The starting design was a 64-residue minibinder, modelled with its two helices lying against a mostly helical face of the target, a DNA polymerase beta-like N-terminal domain-containing protein from Planctomycetota.

Target sequence: MDNRTIAYRLLEVAHSLEAEHASLYRIQAYRRAAQTVLGLDQPVEAIVALSGRKTLKELPGIGPKLSVKIEKLVRTGEIATLVVGG

Starting design: PSAEEEEALRLYRRRFEERFRAFHEEFERRGGDDNRVWKRALARLNRELDRDAAEYRARRRAAR

Predicted complex (target, then binder):
């Protein structure tokens, strides 16, 4: 999964959180993380493979919780932020 | 919430949806582009959304 796609997936989460009326803080965190990912000069998959979440957590706008979600996204292709009823 | 608070939230949500939809359509149309192109596009989107959020927060505070 390339960085463009990872960033778009993070933006999709921000959009879903908006529909759920989540806090603006959470929404903006995903938007900032998407911007950071697009600015990287190497693939997130390579970063995760070489140094795991440690390097991700040190990136601007990517804290402990988002680093876990981004690692899971690149390893599994899934990112879940909402339980949609039904 | 007051009628003004409800209107402010409705406008913010409508603008968010419109901006996201425009970005999504471009993303679907233009696959494989350089990350620098998308970095600029996302930065523009994020500036617009940040401006909308600040306006919403200000209107919400004024309505309370």
């Amino acid at each position: 999964m390339d960085n463009r796609t990872i960033a778009y997936r993070l933006l999709e989460v921000a959009h879903s959180l908006e529909a759920e009326h989540a806090s603006l803080y959470r929404i903006q965190a995903y938007r900032r993380a998407a911007q950071t990912v697009l600015g990287l000069d190497q693939p997130v998959e390579a970063i995760v493979a070489l140094s795991g979440r440690k390097t991700l957590k040190e990136l601007p706008g990517i804290g402990p919780k988002l680093s876990v979600k981004i690692e899971k996204l690149v390893r599994t292709g899934e990112i879940a932020t909402l339980v949609v009823g039904g | 919430p007051s009628a003004e608070e409800e209107e402010a939230l409705r406008l913010y949500r409508r603008r968010f949806e419109e901006r996201f939809r425009a970005f999504h359509e471009e993303f679907e149309r233009r696959g494989g582009d350089d990350n620098r192109v998308w970095k600029r596009a996302l930065a523009r989107l994020n500036r617009e959304l940040d401006r909308d959020a600040a306006e919403y927060r200000a209107r919400r505070r004024a309505a309370r």

The first helix ran an aromatic stripe (Tyr12, Phe16, Phe20, Phe23, His24, Phe27) from target Leu24 to target Arg4. On the second, Trp38, Leu42 and Leu45 covered the patch around target Leu11 and Leu38, while Asn46, Leu49 and Asp50 gathered around target Arg31. All structures and outcomes here are computed predictions, unverified by experiment.

Round 1 applied p.Phe20Ala to the first helix. Predicted outcome: a loss of affinity. The ring had rested against target Tyr8, Leu11, Glu12 and His15, whereas alanine reached only Tyr8. The binder shifted, and its Arg13 left target His21, suggesting that the ring's bulk helped seat the helix. The starting sequence remained the working design.

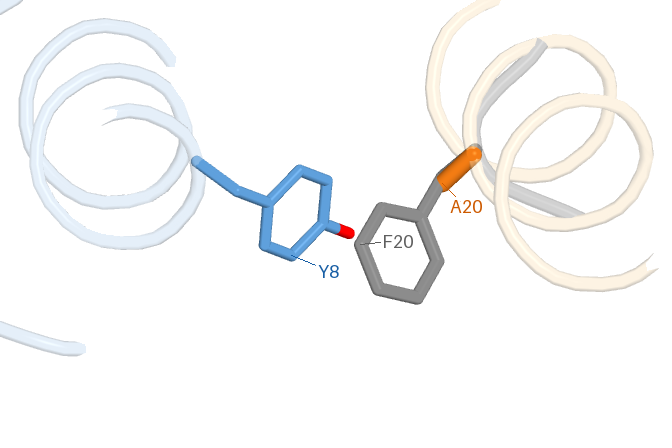
p.Phe20Ala near target Tyr8, with the old binder laid onto the new pose (old side chain gray, new orange, target residues blue). Here and below, any dashes link polar atoms that lie close in one sampled model; some don't hold up in repeat predictions, and the text doesn't count them.

Between the working design and p.Tyr12Phe, the better predicted binder was the working design, by far. Tyr12 had lain against target Glu18 and Leu24, and without its hydroxyl the binder could not be placed reliably. A polar tip may suit the nearby glutamate, though no hydrogen bond had been seen.

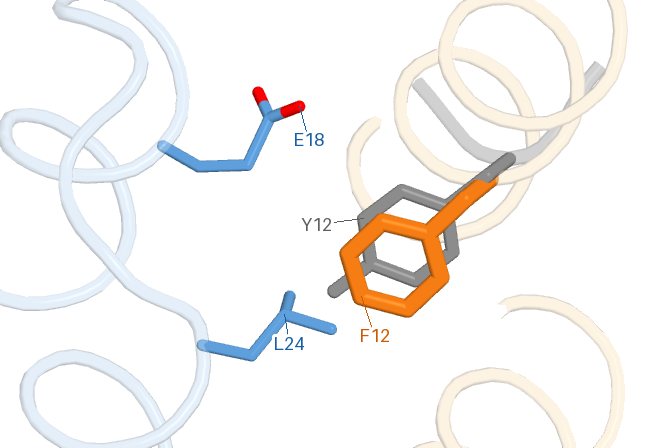
p.Tyr12Phe with target Glu18 and Leu24.

With p.Leu49His applied to the second helix, predicted binding went down. Histidine still leaned on target Arg31, but that arginine lost its salt bridge to binder Asp50 and its hydrogen bond to the backbone of binder Asn46. Asp50 bonded to target Gln28 instead, apparently a poor trade.

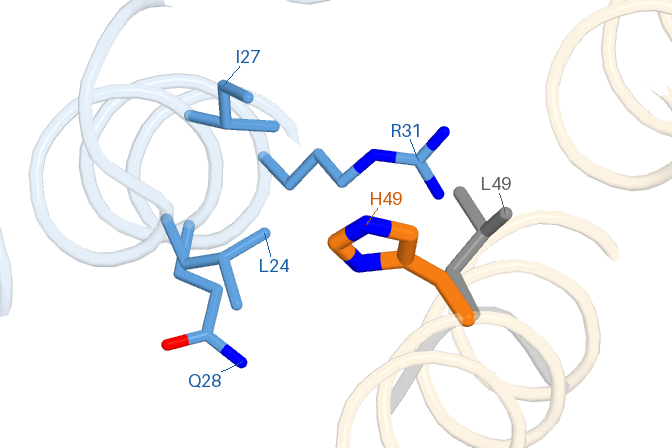
p.Leu49His among target Leu24, Ile27, Gln28 and Arg31.

As for p.Phe23Trp, the binder was expected to bind far worse. Phe23 had fitted against target Tyr8 and Leu11, and the variant found no dependable pose. The larger indole may have been too much for that space.

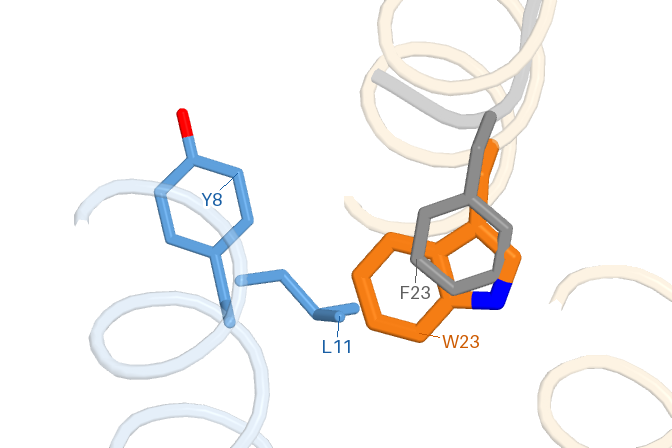
p.Phe23Trp beside target Tyr8 and Leu11.

Computed against the working design, p.Phe20Tyr was strongly negative for binding. The docking became uncertain. An added hydroxyl could be hard to accommodate among target Tyr8, Leu11, Glu12 and His15; taken with alanine, this suggested a site wanting a large but nonpolar side chain.

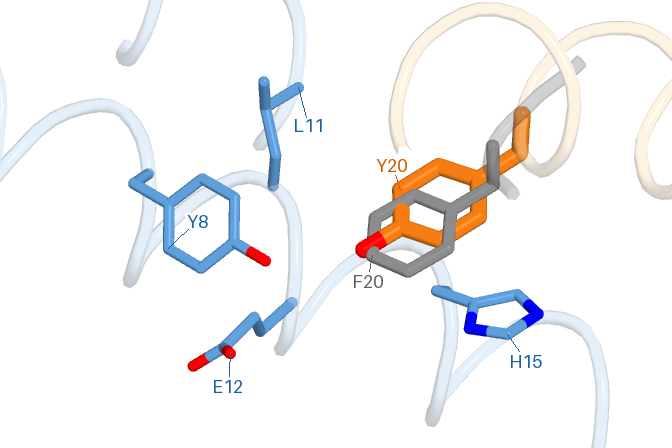
p.Phe20Tyr with target Tyr8, Leu11, Glu12 and His15.

Round 6 was p.Arg13Phe. Predicted outcome: a large loss of affinity. Arg13 had touched His21 in a target loop, and no trustworthy complex emerged with phenylalanine. A flexible cation probably suited this area, near target Glu18, better than a rigid hydrophobic ring.

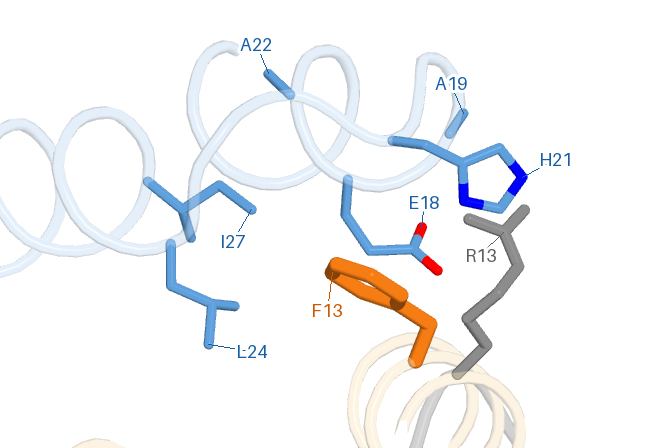
p.Arg13Phe near target Glu18, His21 and Leu24.

Of the working design and p.Leu49Ile, the prediction heavily favored the former. Leucine had lain along target Arg31, but its isomer left the binder without a settled position. Isoleucine branches closer to the backbone, so shape seemed to matter here as well as hydrophobicity.

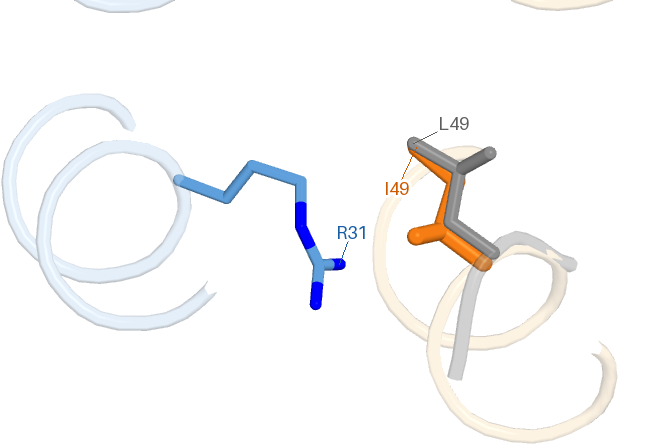
p.Leu49Ile next to target Arg31.

When p.Phe20Pro was applied, modelled binding fell steeply, and no credible pose remained. Proline removed the ring that had spanned target Tyr8 to His15 and, lacking a backbone amide hydrogen, probably also disrupted the first helix.

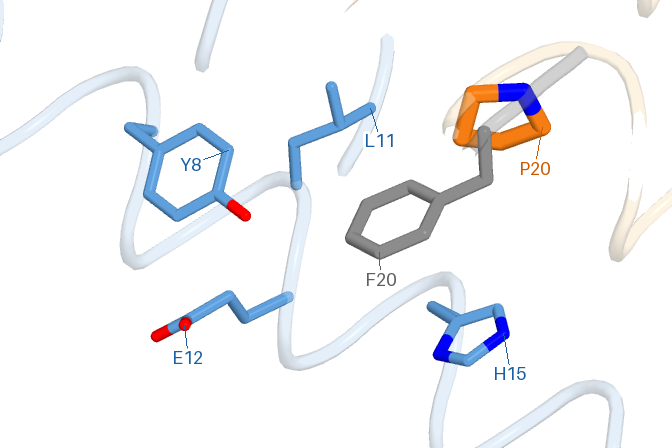
p.Phe20Pro laid onto the earlier design's pose, with target Tyr8, Leu11, Glu12 and His15.

With p.Phe16His, the binder ended up far weaker in the prediction. Phe16 had nestled among target Ala14, His15, Glu18 and Ile27, while the variant's placement was unresolved. A smaller, polar ring was likely a poor partner for the alanine and isoleucine.

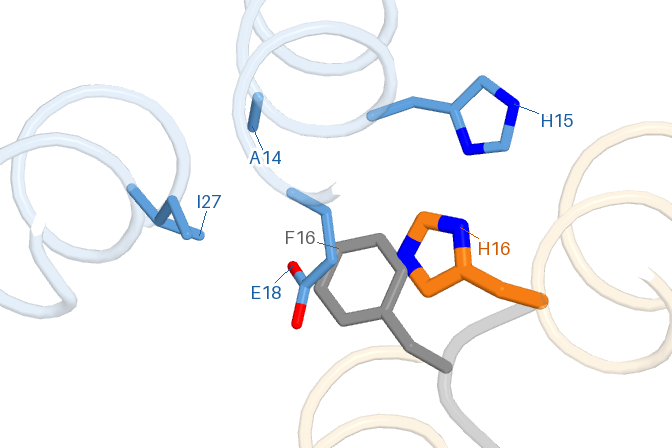
p.Phe16His among target Ala14, His15, Glu18 and Ile27.

The computed comparison for p.Ala53Met came out sharply negative for binding. Ala53, on the second helix, had only grazed target Leu24 and Gln28. Methionine offered more reach, yet gave no reliable complex, and the contacts did not explain why.

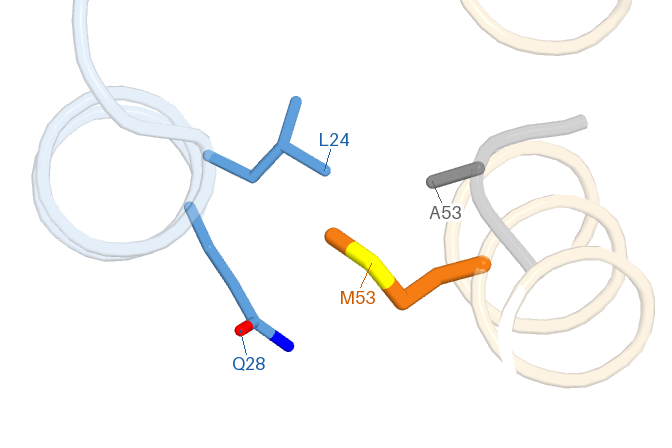
p.Ala53Met with target Leu24 and Gln28.

Round 11 brought p.Leu42Asn. Predicted outcome: a steep drop in affinity. Leu42 had sat in the middle of target Leu11, Ala34, Gln35 and Leu38, and the variant could not be docked with confidence. Burying an amide in this largely nonpolar hollow presumably cost too much.

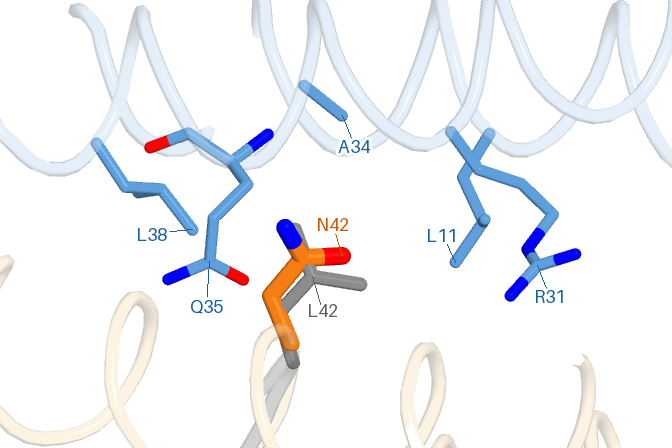
p.Leu42Asn laid onto the earlier design's pose, with target Leu11, Arg31, Ala34, Gln35 and Leu38.

Set beside p.Leu45Thr, the working design was much the better predicted binder. Leu45 had helped cover target Leu11. Shorter, more polar threonine left the pose in doubt, perhaps because it could not maintain that cover.

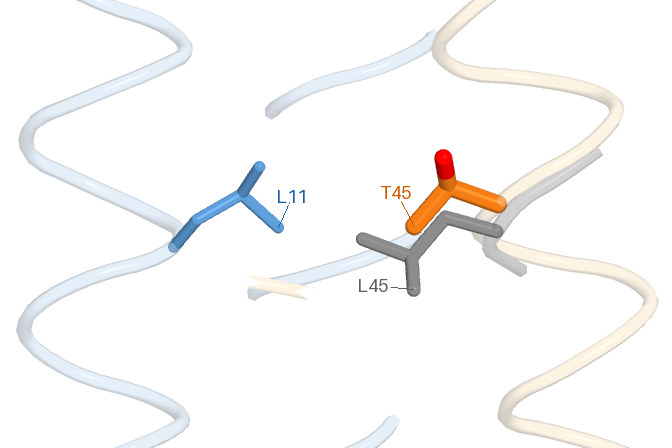
p.Leu45Thr beside target Leu11.

Once p.Trp38Tyr was applied, expected binding went far down. Trp38, early in the second helix, had bridged target Arg4 and Leu38. Tyrosine gave no clear binding arrangement, and its single ring may have been too small for that span.

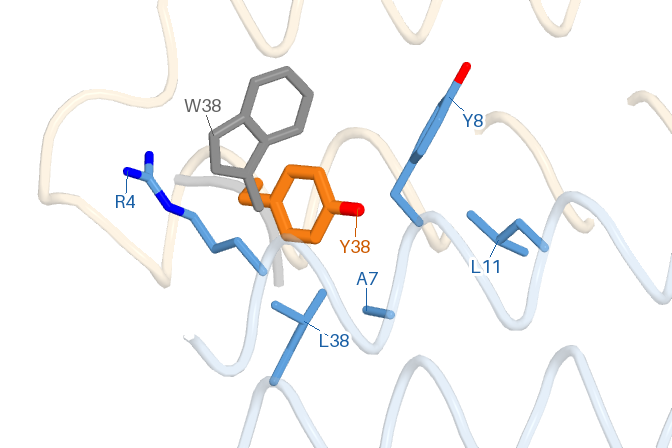
p.Trp38Tyr with target Arg4, Ala7, Tyr8, Leu11 and Leu38.

As for p.Leu49Glu, predicted binding ended up much worse. Glutamate might in principle pair with target Arg31, but no convincing pose appeared. Together with histidine and isoleucine, it suggested that this position needed leucine's particular nonpolar shape, with binder Asp50 already supplying the charge.

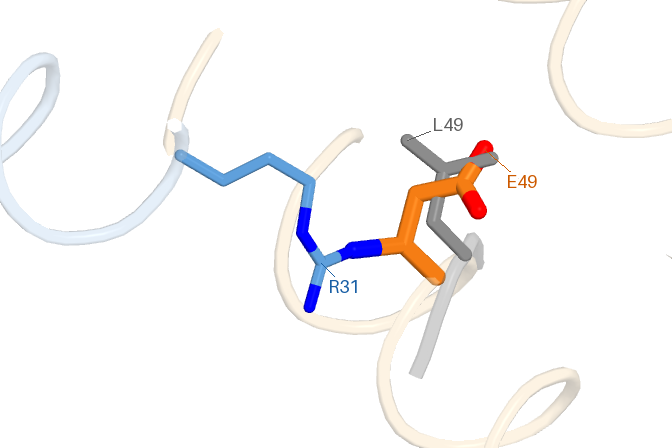
p.Leu49Glu next to target Arg31.

Computed against the working design, p.Phe27Leu was positive for binding. Phe27 had pressed on target Arg4 and Tyr8, whereas leucine made no lasting contact with the target. Binder Asn35 now hydrogen-bonded to Arg4, and binder Trp38 spread onto target Tyr8 and Leu11, although binder Phe20 let go of target Tyr8, Leu11 and Glu12. Removing the ring may have let the second helix settle more favorably. The swap entered the working design.

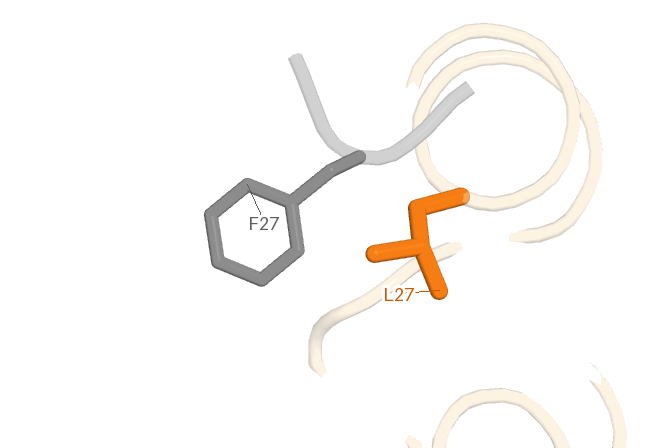
p.Phe27Leu with the old binder laid onto the new pose, and no target residue near enough to draw.

Round 16 added p.Ala53Leu. Predicted outcome: a gain of affinity. Where alanine had merely brushed target Leu24, leucine packed against it. Binder Phe20 regained target Leu11, while the backbone of binder Asn46 lost its bond to target Arg31. Hydrophobic packing plausibly helped, but methionine had fared badly here, so either leucine's shape or the presence of binder Leu27 may have mattered. This swap was carried forward too.

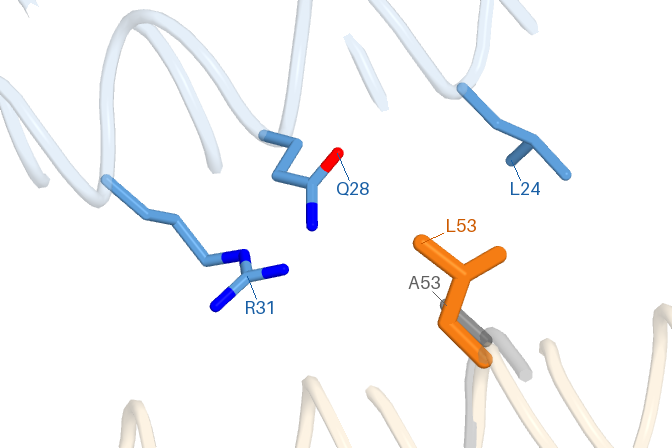
p.Ala53Leu with target Leu24, Gln28 and Arg31.

Between the updated working design and p.Tyr56Arg, the working design was predicted to bind far better. Tyr56, late in the second helix, had also rested on target Leu24, and with arginine the complex was poorly defined. A charged group was probably a weak substitute for a ring over that leucine.

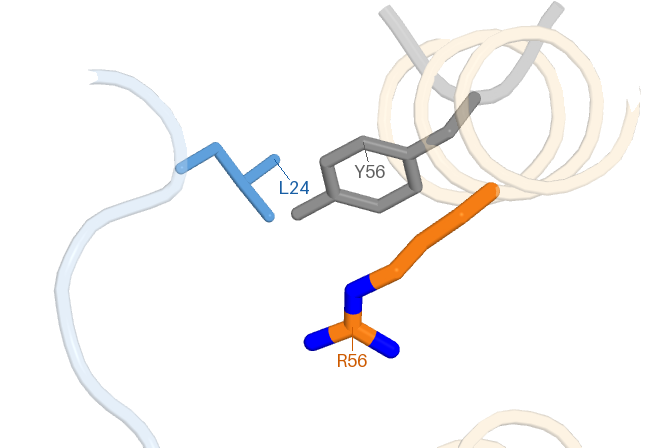
p.Tyr56Arg beside target Leu24.

With p.Lys39Leu applied, modelled binding stayed about flat. Both side chains touched target Leu38, suggesting that a hydrocarbon stretch sufficed. The backbones of binder Ala43 and Asn46 gained hydrogen bonds to target Gln35 and Arg31 respectively, while binder Trp38 lost target Ala7 and binder Leu45 lost target Leu11. The working design kept lysine.

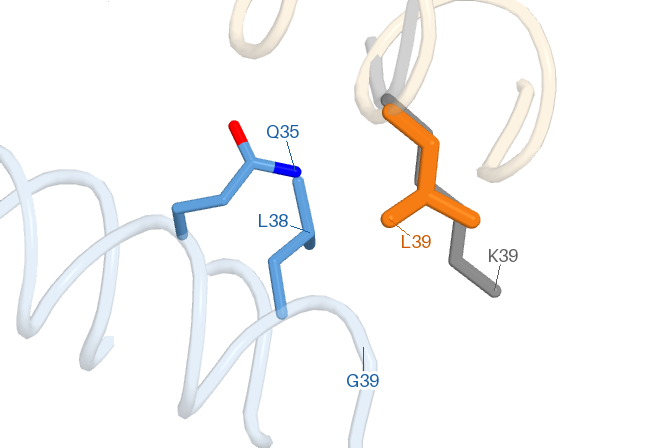
p.Lys39Leu with target Gln35, Leu38 and Gly39.

As for p.Ala43Gln, the binder ended up with far worse predicted binding. Alanine had skimmed target Gln35, and glutamine found no consistent partner. Binder Leu45 came off target Leu11. Binder Asn46 lost its hydrogen bond to the backbone of target Arg31, though its own backbone gained one to that residue. These modest changes did not readily explain so large a drop, and the swap was discarded.

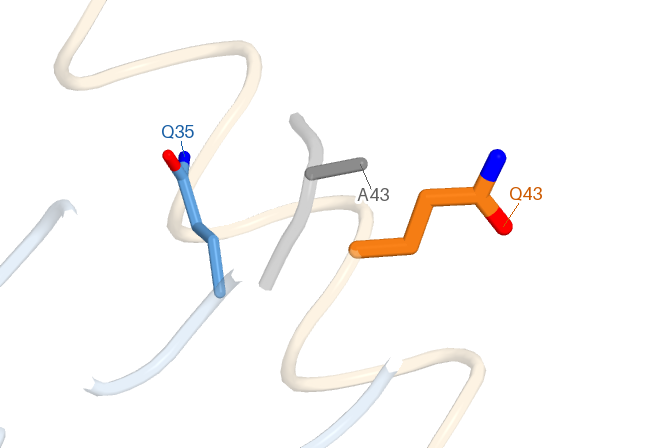
p.Ala43Gln near target Gln35.

The best design overall was p.Phe27Leu/p.Ala53Leu, which had a confidently modelled interface and was predicted to bind far better than the start.

Final design: PSAEEEEALRLYRRRFEERFRAFHEELERRGGDDNRVWKRALARLNRELDRDLAEYRARRRAAR

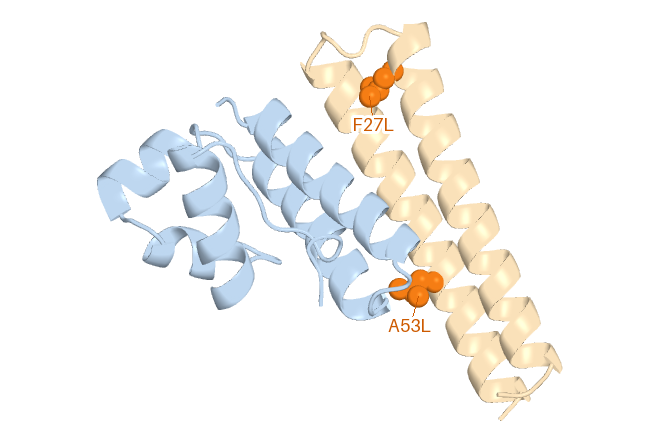
The final complex, with the target pale blue, the binder pale orange, and the side chains changed by p.Phe27Leu/p.Ala53Leu as orange spheres.

For this target, the predictions favored well-fitted hydrophobic cover in two places: binder Phe20, Phe23, Trp38, Leu42 and Leu45 around target Leu11, and binder Tyr12, Leu53 and Tyr56 around target Leu24. Between them, binder Phe16 supplied a nonpolar ring against target Ile27. Target Arg31 was best served by leucine at binder position 49, alongside hydrogen bonds from Asn46 and a salt bridge from Asp50. In the final model, binder Arg13 paired with target Glu18, binder Glu17 and His24 bonded to target His15 and Tyr8, and binder Asn35 and the loop backbone at Gly32 and Asp33 held target Arg4. Of these polar partners, only Arg13 was varied.

The predictions preferred leucine to phenylalanine at binder position 27 and alanine to glutamine at 43, and accepted lysine or leucine at 39. They argued against polar replacements for the interface leucines, proline within the first helix, and exchanging charge and ring at 13 or 56. Even conservative swaps at 12, 20, 23, 38 and 49 carried large predicted costs.